# Swaps in a nanobody modelled against archease

The target was the protein archease, or possibly one domain of it: MKFKFIEHTADVGVEAYGKNIEETFANVALGLFEIMSNTKKIKDTKMYKIKIKSENIESLLYDFLEKFLIIHDIENAVFTRVDVKKITEKDGFVLEAIAFGEEFNPKKHESRSGVKAVTYMNMSIKKENNKYRINVILDI

The starting nanobody (VHH), numbered sequentially along the chain: QVQLVESGGGLVQPGGRLRLSCAASGFTFSVFNMQWYRQSPGTERELVAAIIDDGDLTDYGDSVKGRFTISRDNAKTTVYLEMNSLKPEDTATYYCSANHEGVNYWGRGTQVTVSS

A model of the two together, with the target as the first chain:
Amino acid sequence: MKFKFIEHTADVGVEAYGKNIEETFANVALGLFEIMSNTKKIKDTKMYKIKIKSENIESLLYDFLEKFLIIHDIENAVFTRVDVKKITEKDGFVLEAIAFGEEFNPKKHESRSGVKAVTYMNMSIKKENNKYRINVILDI
Amino acid sequence: QVQLVESGGGLVQPGGRLRLSCAASGFTFSVFNMQWYRQSPGTERELVAAIIDDGDLTDYGDSVKGRFTISRDNAKTTVYLEMNSLKPEDTATYYCSANHEGVNYWGRGTQVTVSS
């Protein structure tokens, strides 16, 4: 299981899993993409380079997810997948990823709730039994 | 005038190899991410490989991982696709694509046919 939705009043929480931190970040983002639109109806005809530098792992997650909101707002983009290539700790944290999607088309794509903001509320990034788990609350 | 010109396609036997080239002109190549897509008749276009502007990161479609390699030479404004262990299902028109901050360019494509 890559992620699941949990009940939260007036917001949505995403819980995501992975065998390493890169995969877990990707699976959190996949949850975000699904809130925006049905990812199964989105083609991978546009590529988006993602490079984020942040002070700590929590701000890295925040900035990573926020980047998709920014691209969505600027380019009218919806996303189908992302491959987080590496997260490195060097004077803070650097994340490098490649995401795919296309411009939103109301004749093709489902219109869903927008995501207004990523929040730090109850954000957690944990490693348990050699697996990672991330929880984040999104303001919709 | 922006151009993306693919070459290197052709007919090859299963298990063979080909190298595609995409020569770019008319834009600042070094800031664009580059991709290869392919399309067979009656199917949707699919991603084959992608490489970011400085070449440090690549990504591949699941069906070509381990067999195909994307690379770029920014000095020659050219992106390459090395195709090894070719299969009949790799038969398609291969398109070069470039993108930067919402701008996208596409080439006309080059045909690859894998048949015994």

All structures and effects on binding below are informed guesses from structure prediction, not measurements.

## M34W and G102N

Binder M34 in CDR1 grazed target M47, and G102 in CDR3 lay at the fringe of target K46 and E75. Swapping them for tryptophan and asparagine was predicted to be deleterious. No reliable complex emerged, and either larger side chain could have been responsible.

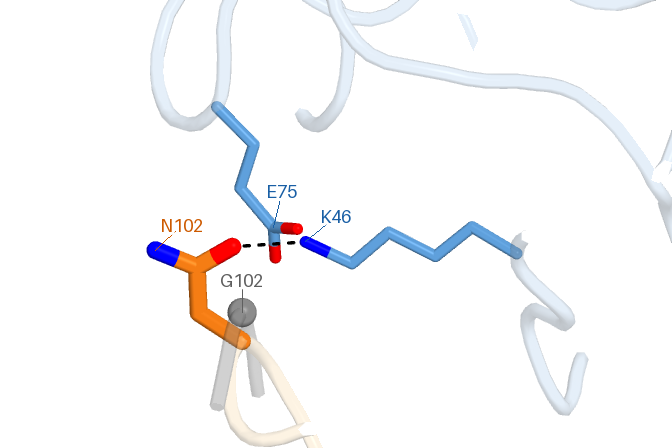
G102N near target K46 and E75, with the old side chain gray, the new one orange and target residues blue. Dashes in these pictures mark polar contacts in a single prediction; the discussion ignores those that don't recur across predictions.

## I52L

In CDR2, I52 rested against target K49 and I98. The leucine variant was a poorer predicted binder, with no dependable placement on the target. Since the two residues are isomers, shape probably mattered: leucine branches one carbon farther from the backbone.

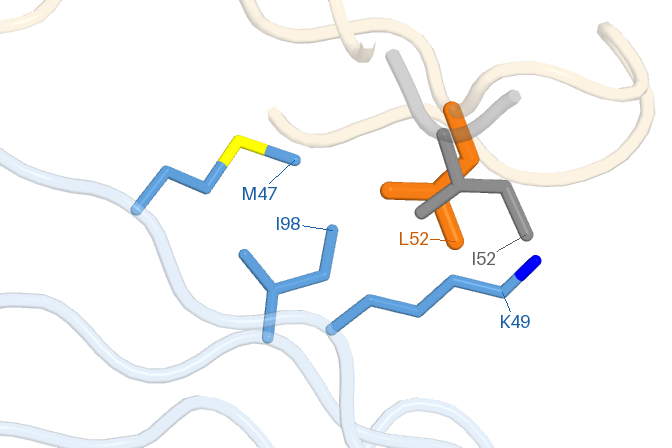
I52L beside target M47, K49 and I98.

## N99D

N99 in CDR3 hydrogen-bonded to the backbone of target M47. With aspartate there, the modelled interface deteriorated and the docking became uncertain. Aspartate has a similar shape but lacks the amide NH2, so a hydrogen-bond donor may have been needed.

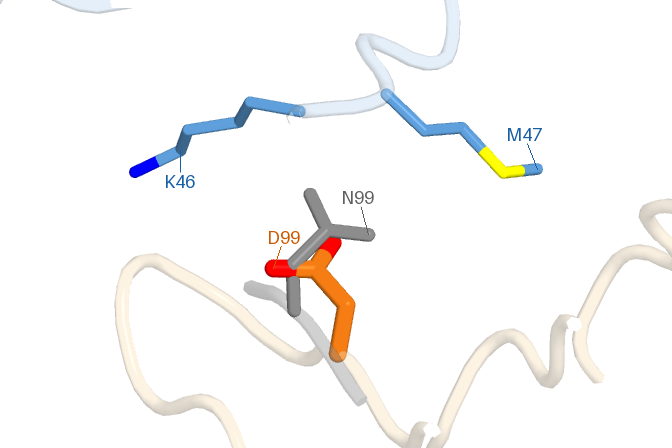
N99D with target K46 and M47.

## N99F

Here the same asparagine, bonded to the target's M47 backbone, became phenylalanine. The swap was expected to reduce affinity, and no convincing binding mode was found. The ring could not supply that side-chain hydrogen bond and may also have been too large.

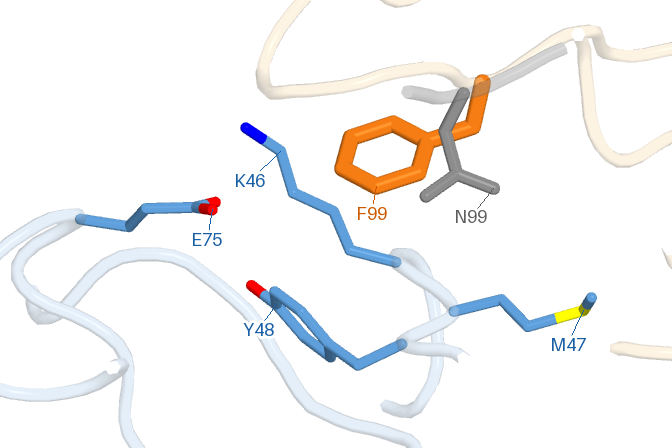
N99F among target K46, M47, Y48 and E75.

## E101L

E101 in CDR3 only brushed target E75. Replacing it with leucine was predicted to be deleterious, leaving the nanobody without a settled position. So faint a contact did not explain the result.

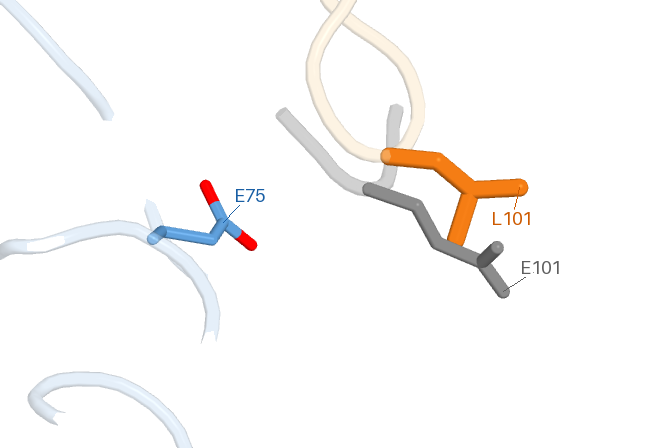
E101L near target E75.

## A50R

The methyl group of A50 in CDR2 sat against target M47 and F100. Arginine gave a poorer predicted binder that could not be placed reliably. A long, charged side chain probably found no room against these hydrophobic residues.

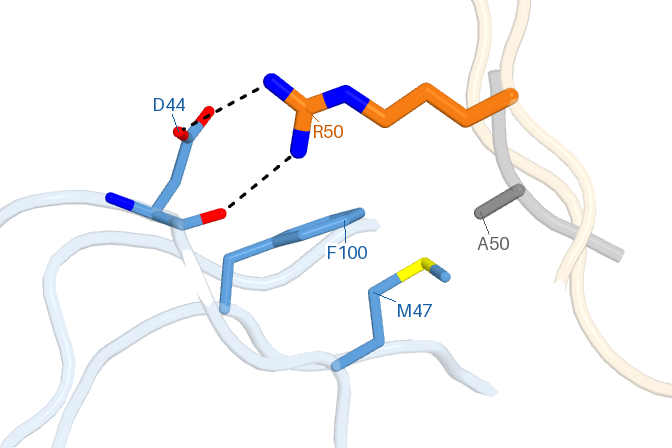
A50R with target D44, M47 and F100.

## N33M and N99I

N33 in CDR1 leaned on target M47, while N99 bonded to that residue's backbone. When they became methionine and isoleucine, the modelled interface deteriorated and no clear arrangement remained. Losing the amide at 99 fitted the earlier pattern, although the two swaps could not be separated.

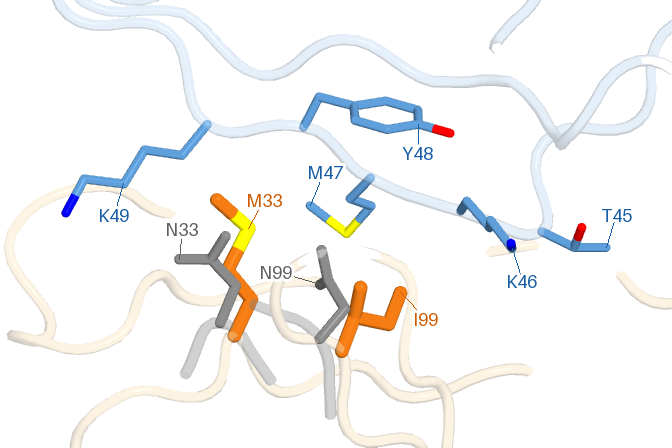
N33M and N99I along target T45, K46, M47, Y48 and K49.

## E101H

Histidine took the place of E101, the CDR3 residue at the edge of target E75. This variant was expected to reduce affinity and yielded no trustworthy complex. As with leucine, the contacts offered no explanation; glutamate may have supported the loop's conformation.

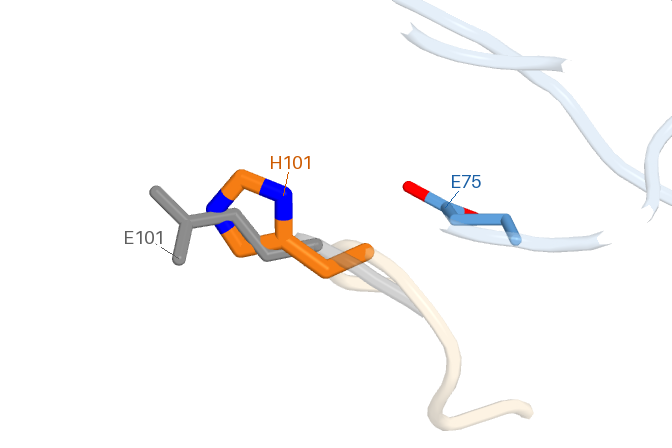
E101H near target E75.

## I52T

Binder I52, lying against target K49 and I98, was shortened to threonine. The swap was predicted to be beneficial, and the variant became the current lead. T52 kept both contacts and added target M47. Nearby, binder D54 gained a salt bridge to target K49, and binder L57 reached target I98. Threonine retains the early branching that leucine lacks, and its smaller size may have let CDR2 settle closer.

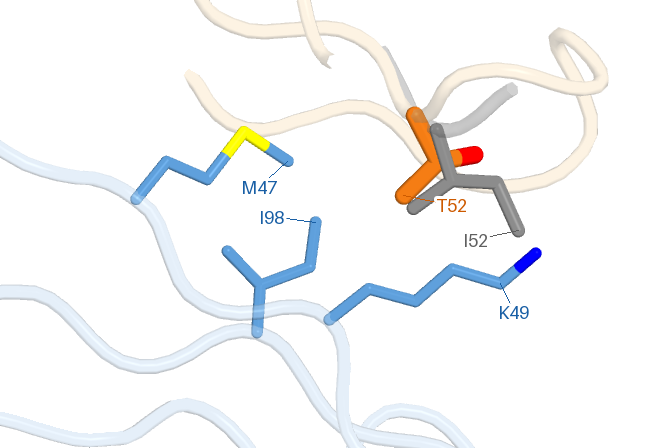
I52T beside target M47, K49 and I98.

## N33F and A50G

Both N33 and A50 of the binder contacted target M47, with A50 also meeting F100. Changing them to phenylalanine and glycine was predicted to be roughly neutral, so the I52T lead stayed. F33 spread across target M47, Y48 and K49, while G50 hardly reached M47. The salt bridge from binder D53 to target K49 gave way to one from D56, and binder D59 gained packing on target K85 and I98 as T52 lost I98. These gains and losses may have cancelled.

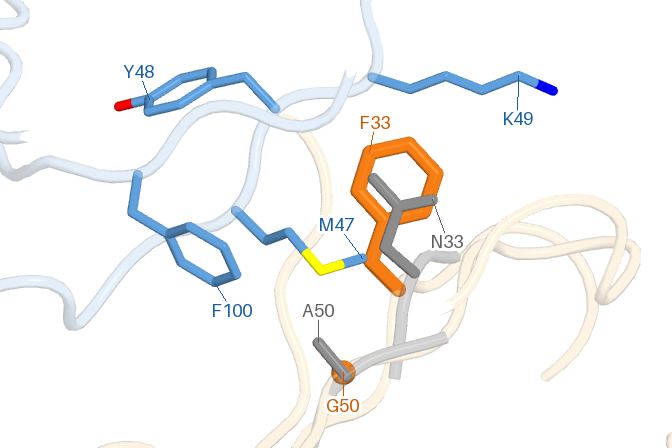
N33F and A50G with target M47, Y48, K49 and F100.

## A50G

This variant removed only the methyl group that A50 held against target M47 and F100. It was a better predicted binder and became the current lead, carrying I52T and A50G. G50 barely met M47, but binder N33 gained a hydrogen bond to the M47 backbone, and the backbone of binder G102 bonded to target E75. The extra room probably allowed a closer fit. By comparison, N33F appeared to have offset this benefit in the preceding pair.

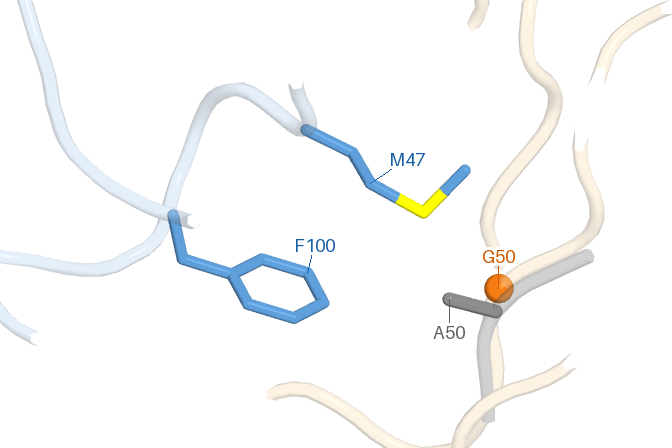
A50G facing target M47 and F100.

## D59G and N104D

D59 in CDR2 formed salt bridges with target R81 and K85 and touched F100, but also sat near the like-charged target D83. N104 in CDR3 skimmed target T45 and K46. The glycine and aspartate pair was predicted to be strongly deleterious.

G59 kept only faint contact with target I98 and F100, while D104 gained a salt bridge to target K46. Binder N33 and N99 lost their hydrogen bonds to the target's M47 backbone, and framework Y37 lost its bond to target D44. Those losses probably outweighed the new ion pair, though neither swap could be blamed alone.

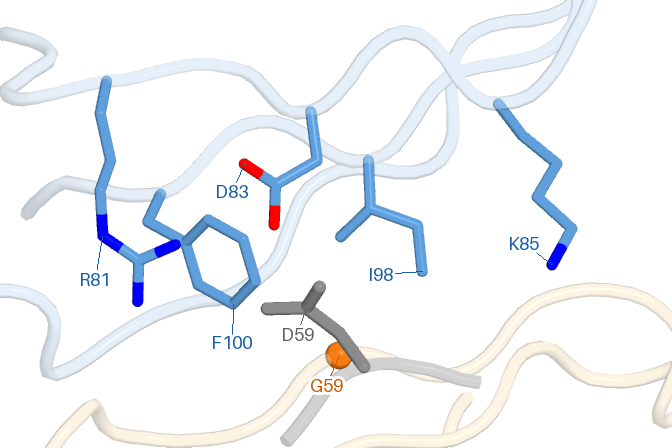
D59G with target R81, D83, K85, I98 and F100.

## V103T

V103 in CDR3 had no lasting contact with the target. Threonine was predicted to be about neutral and was not carried forward. It made no steady contact either, which probably explained the tolerance, although the backbone bond from binder G102 to target E75 disappeared.

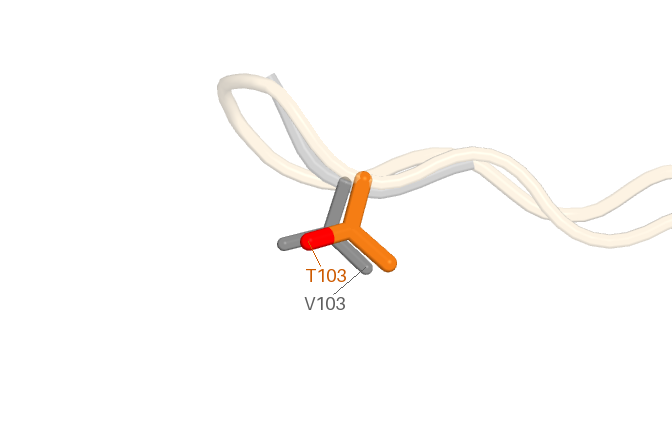
V103T, with no target residue close enough to be drawn.

## Q35Y and T58Y

Binder Q35 in CDR1 pressed on target M47, and T58 in CDR2 bonded through its backbone to target K85. With tyrosine at both, the modelled interface deteriorated sharply and no credible complex formed. Crowding around M47 was a plausible cause, but the swap at 58 could also have contributed.

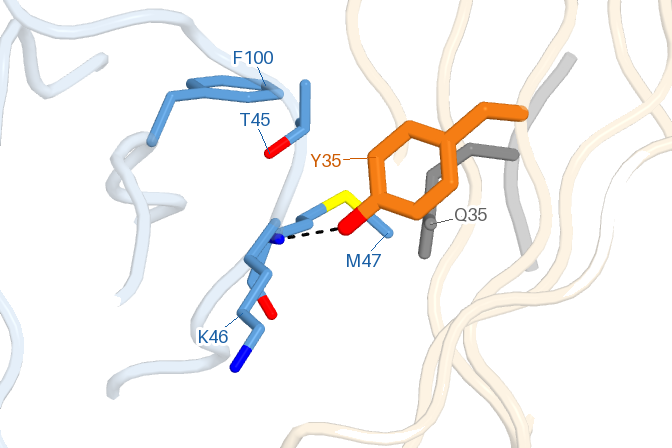
Q35Y with target T45, K46, M47 and F100.

## T52D and T58K

T52 in the current lead contacted target K49 and I98, and T58 made its backbone bond to target K85. Aspartate and lysine at these positions gave a poorer predicted binder. D52 formed a salt bridge with K49 but left I98. K58 kept the backbone bond, while binder L57 lost contact with K85. The new ion pair may not have repaid the lost packing, or K58 may have been unwelcome near the target's lysine.

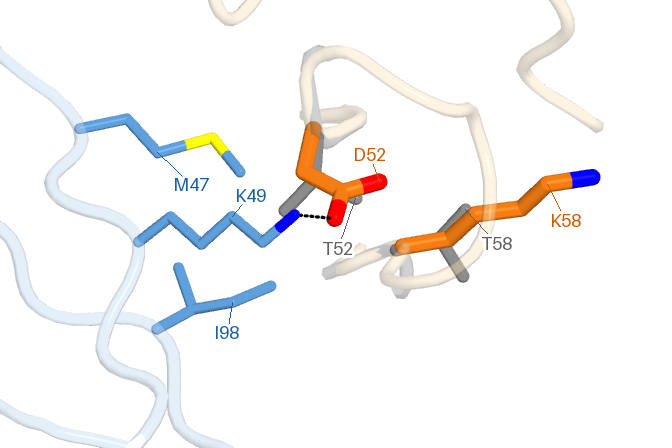
T52D and T58K with target M47, K49 and I98.

## D59S and G102H

Binder D59 bridged target R81 and K85, close to D83 and against F100, while the G102 backbone bonded to target E75. Serine and histidine together were expected to enhance affinity greatly, and both joined I52T and A50G in the current lead.

S59 kept the F100 contact and shed both the salt bridges and the like-charge pairing. H102 lay against E75 in place of the backbone bond. Binder D54 and D56 gained salt bridges to target K51, and binder N99 added contact with target K46. Relief of repulsion at 59, added surface at 102, or both may have helped. The earlier D59G and G102N also came with second swaps, so they did not settle the question.

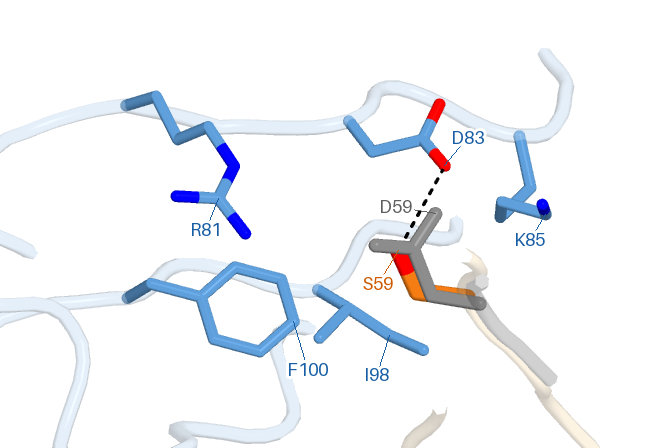
D59S with target R81, D83, K85, I98 and F100.

## N99L

Binder N99 now rested on target K46 as well as bonding to the M47 backbone. Leucine was predicted to be severely deleterious, and the complex could no longer be modelled with confidence. Leucine is close to asparagine in size, which again suggested that the amide's hydrogen bonding mattered.

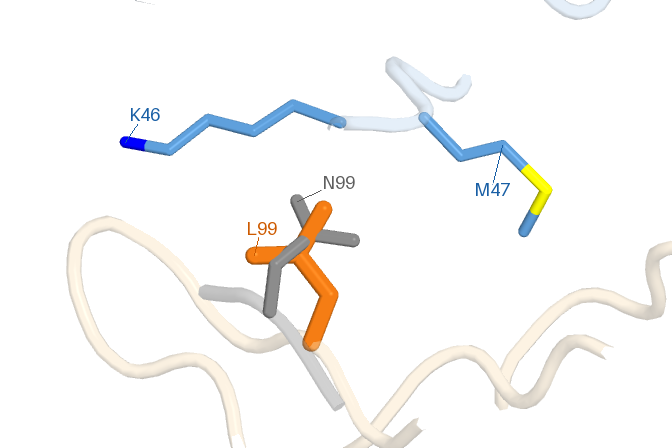
N99L with target K46 and M47.

## The resulting design

The best design carried A50G, I52T, D59S and G102H. It was a far better predicted binder than the start, with a confidently modelled interface.

Its sequence: QVQLVESGGGLVQPGGRLRLSCAASGFTFSVFNMQWYRQSPGTERELVAGITDDGDLTSYGDSVKGRFTISRDNAKTTVYLEMNSLKPEDTATYYCSANHEHVNYWGRGTQVTVSS

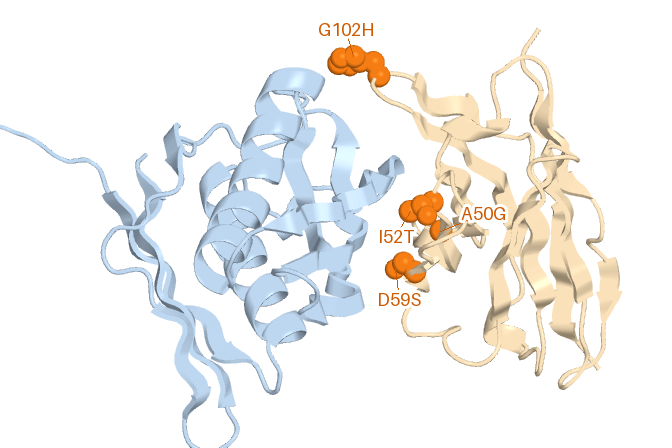
The whole final complex, with the target pale blue, the binder pale orange and side chains that differ from the start as orange spheres.

## What archease wants from a binder

The predictions favored polar groups along the backbone of target D44 to M47, supplied by binder N33, Y37, N99 and N104. Asparagine at 99 had the strongest support, since every variant replacing it lost a reliable complex. E101, whose backbone finally bonded to target K46, also tolerated neither leucine nor histidine.

Against target M47, I98 and F100, the models preferred compact residues: glycine at binder 50 and the small, branched threonine at 52, with binder Q35, L47 and L57 providing further packing. Serine at 59 and histidine at 102, the latter against target E75, were favored as a pair.

Acidic binder residues D53, D54 and D56 matched target K49 and K51, and framework E44 matched target K43. Extra salt bridges were no guarantee, however, as the variants containing D52 or D104 were poorer predicted binders. The predictions argued against arginine at 50, leucine at 52, paired tyrosines at 35 and 58, and trading backbone hydrogen bonds or close packing for another ion pair.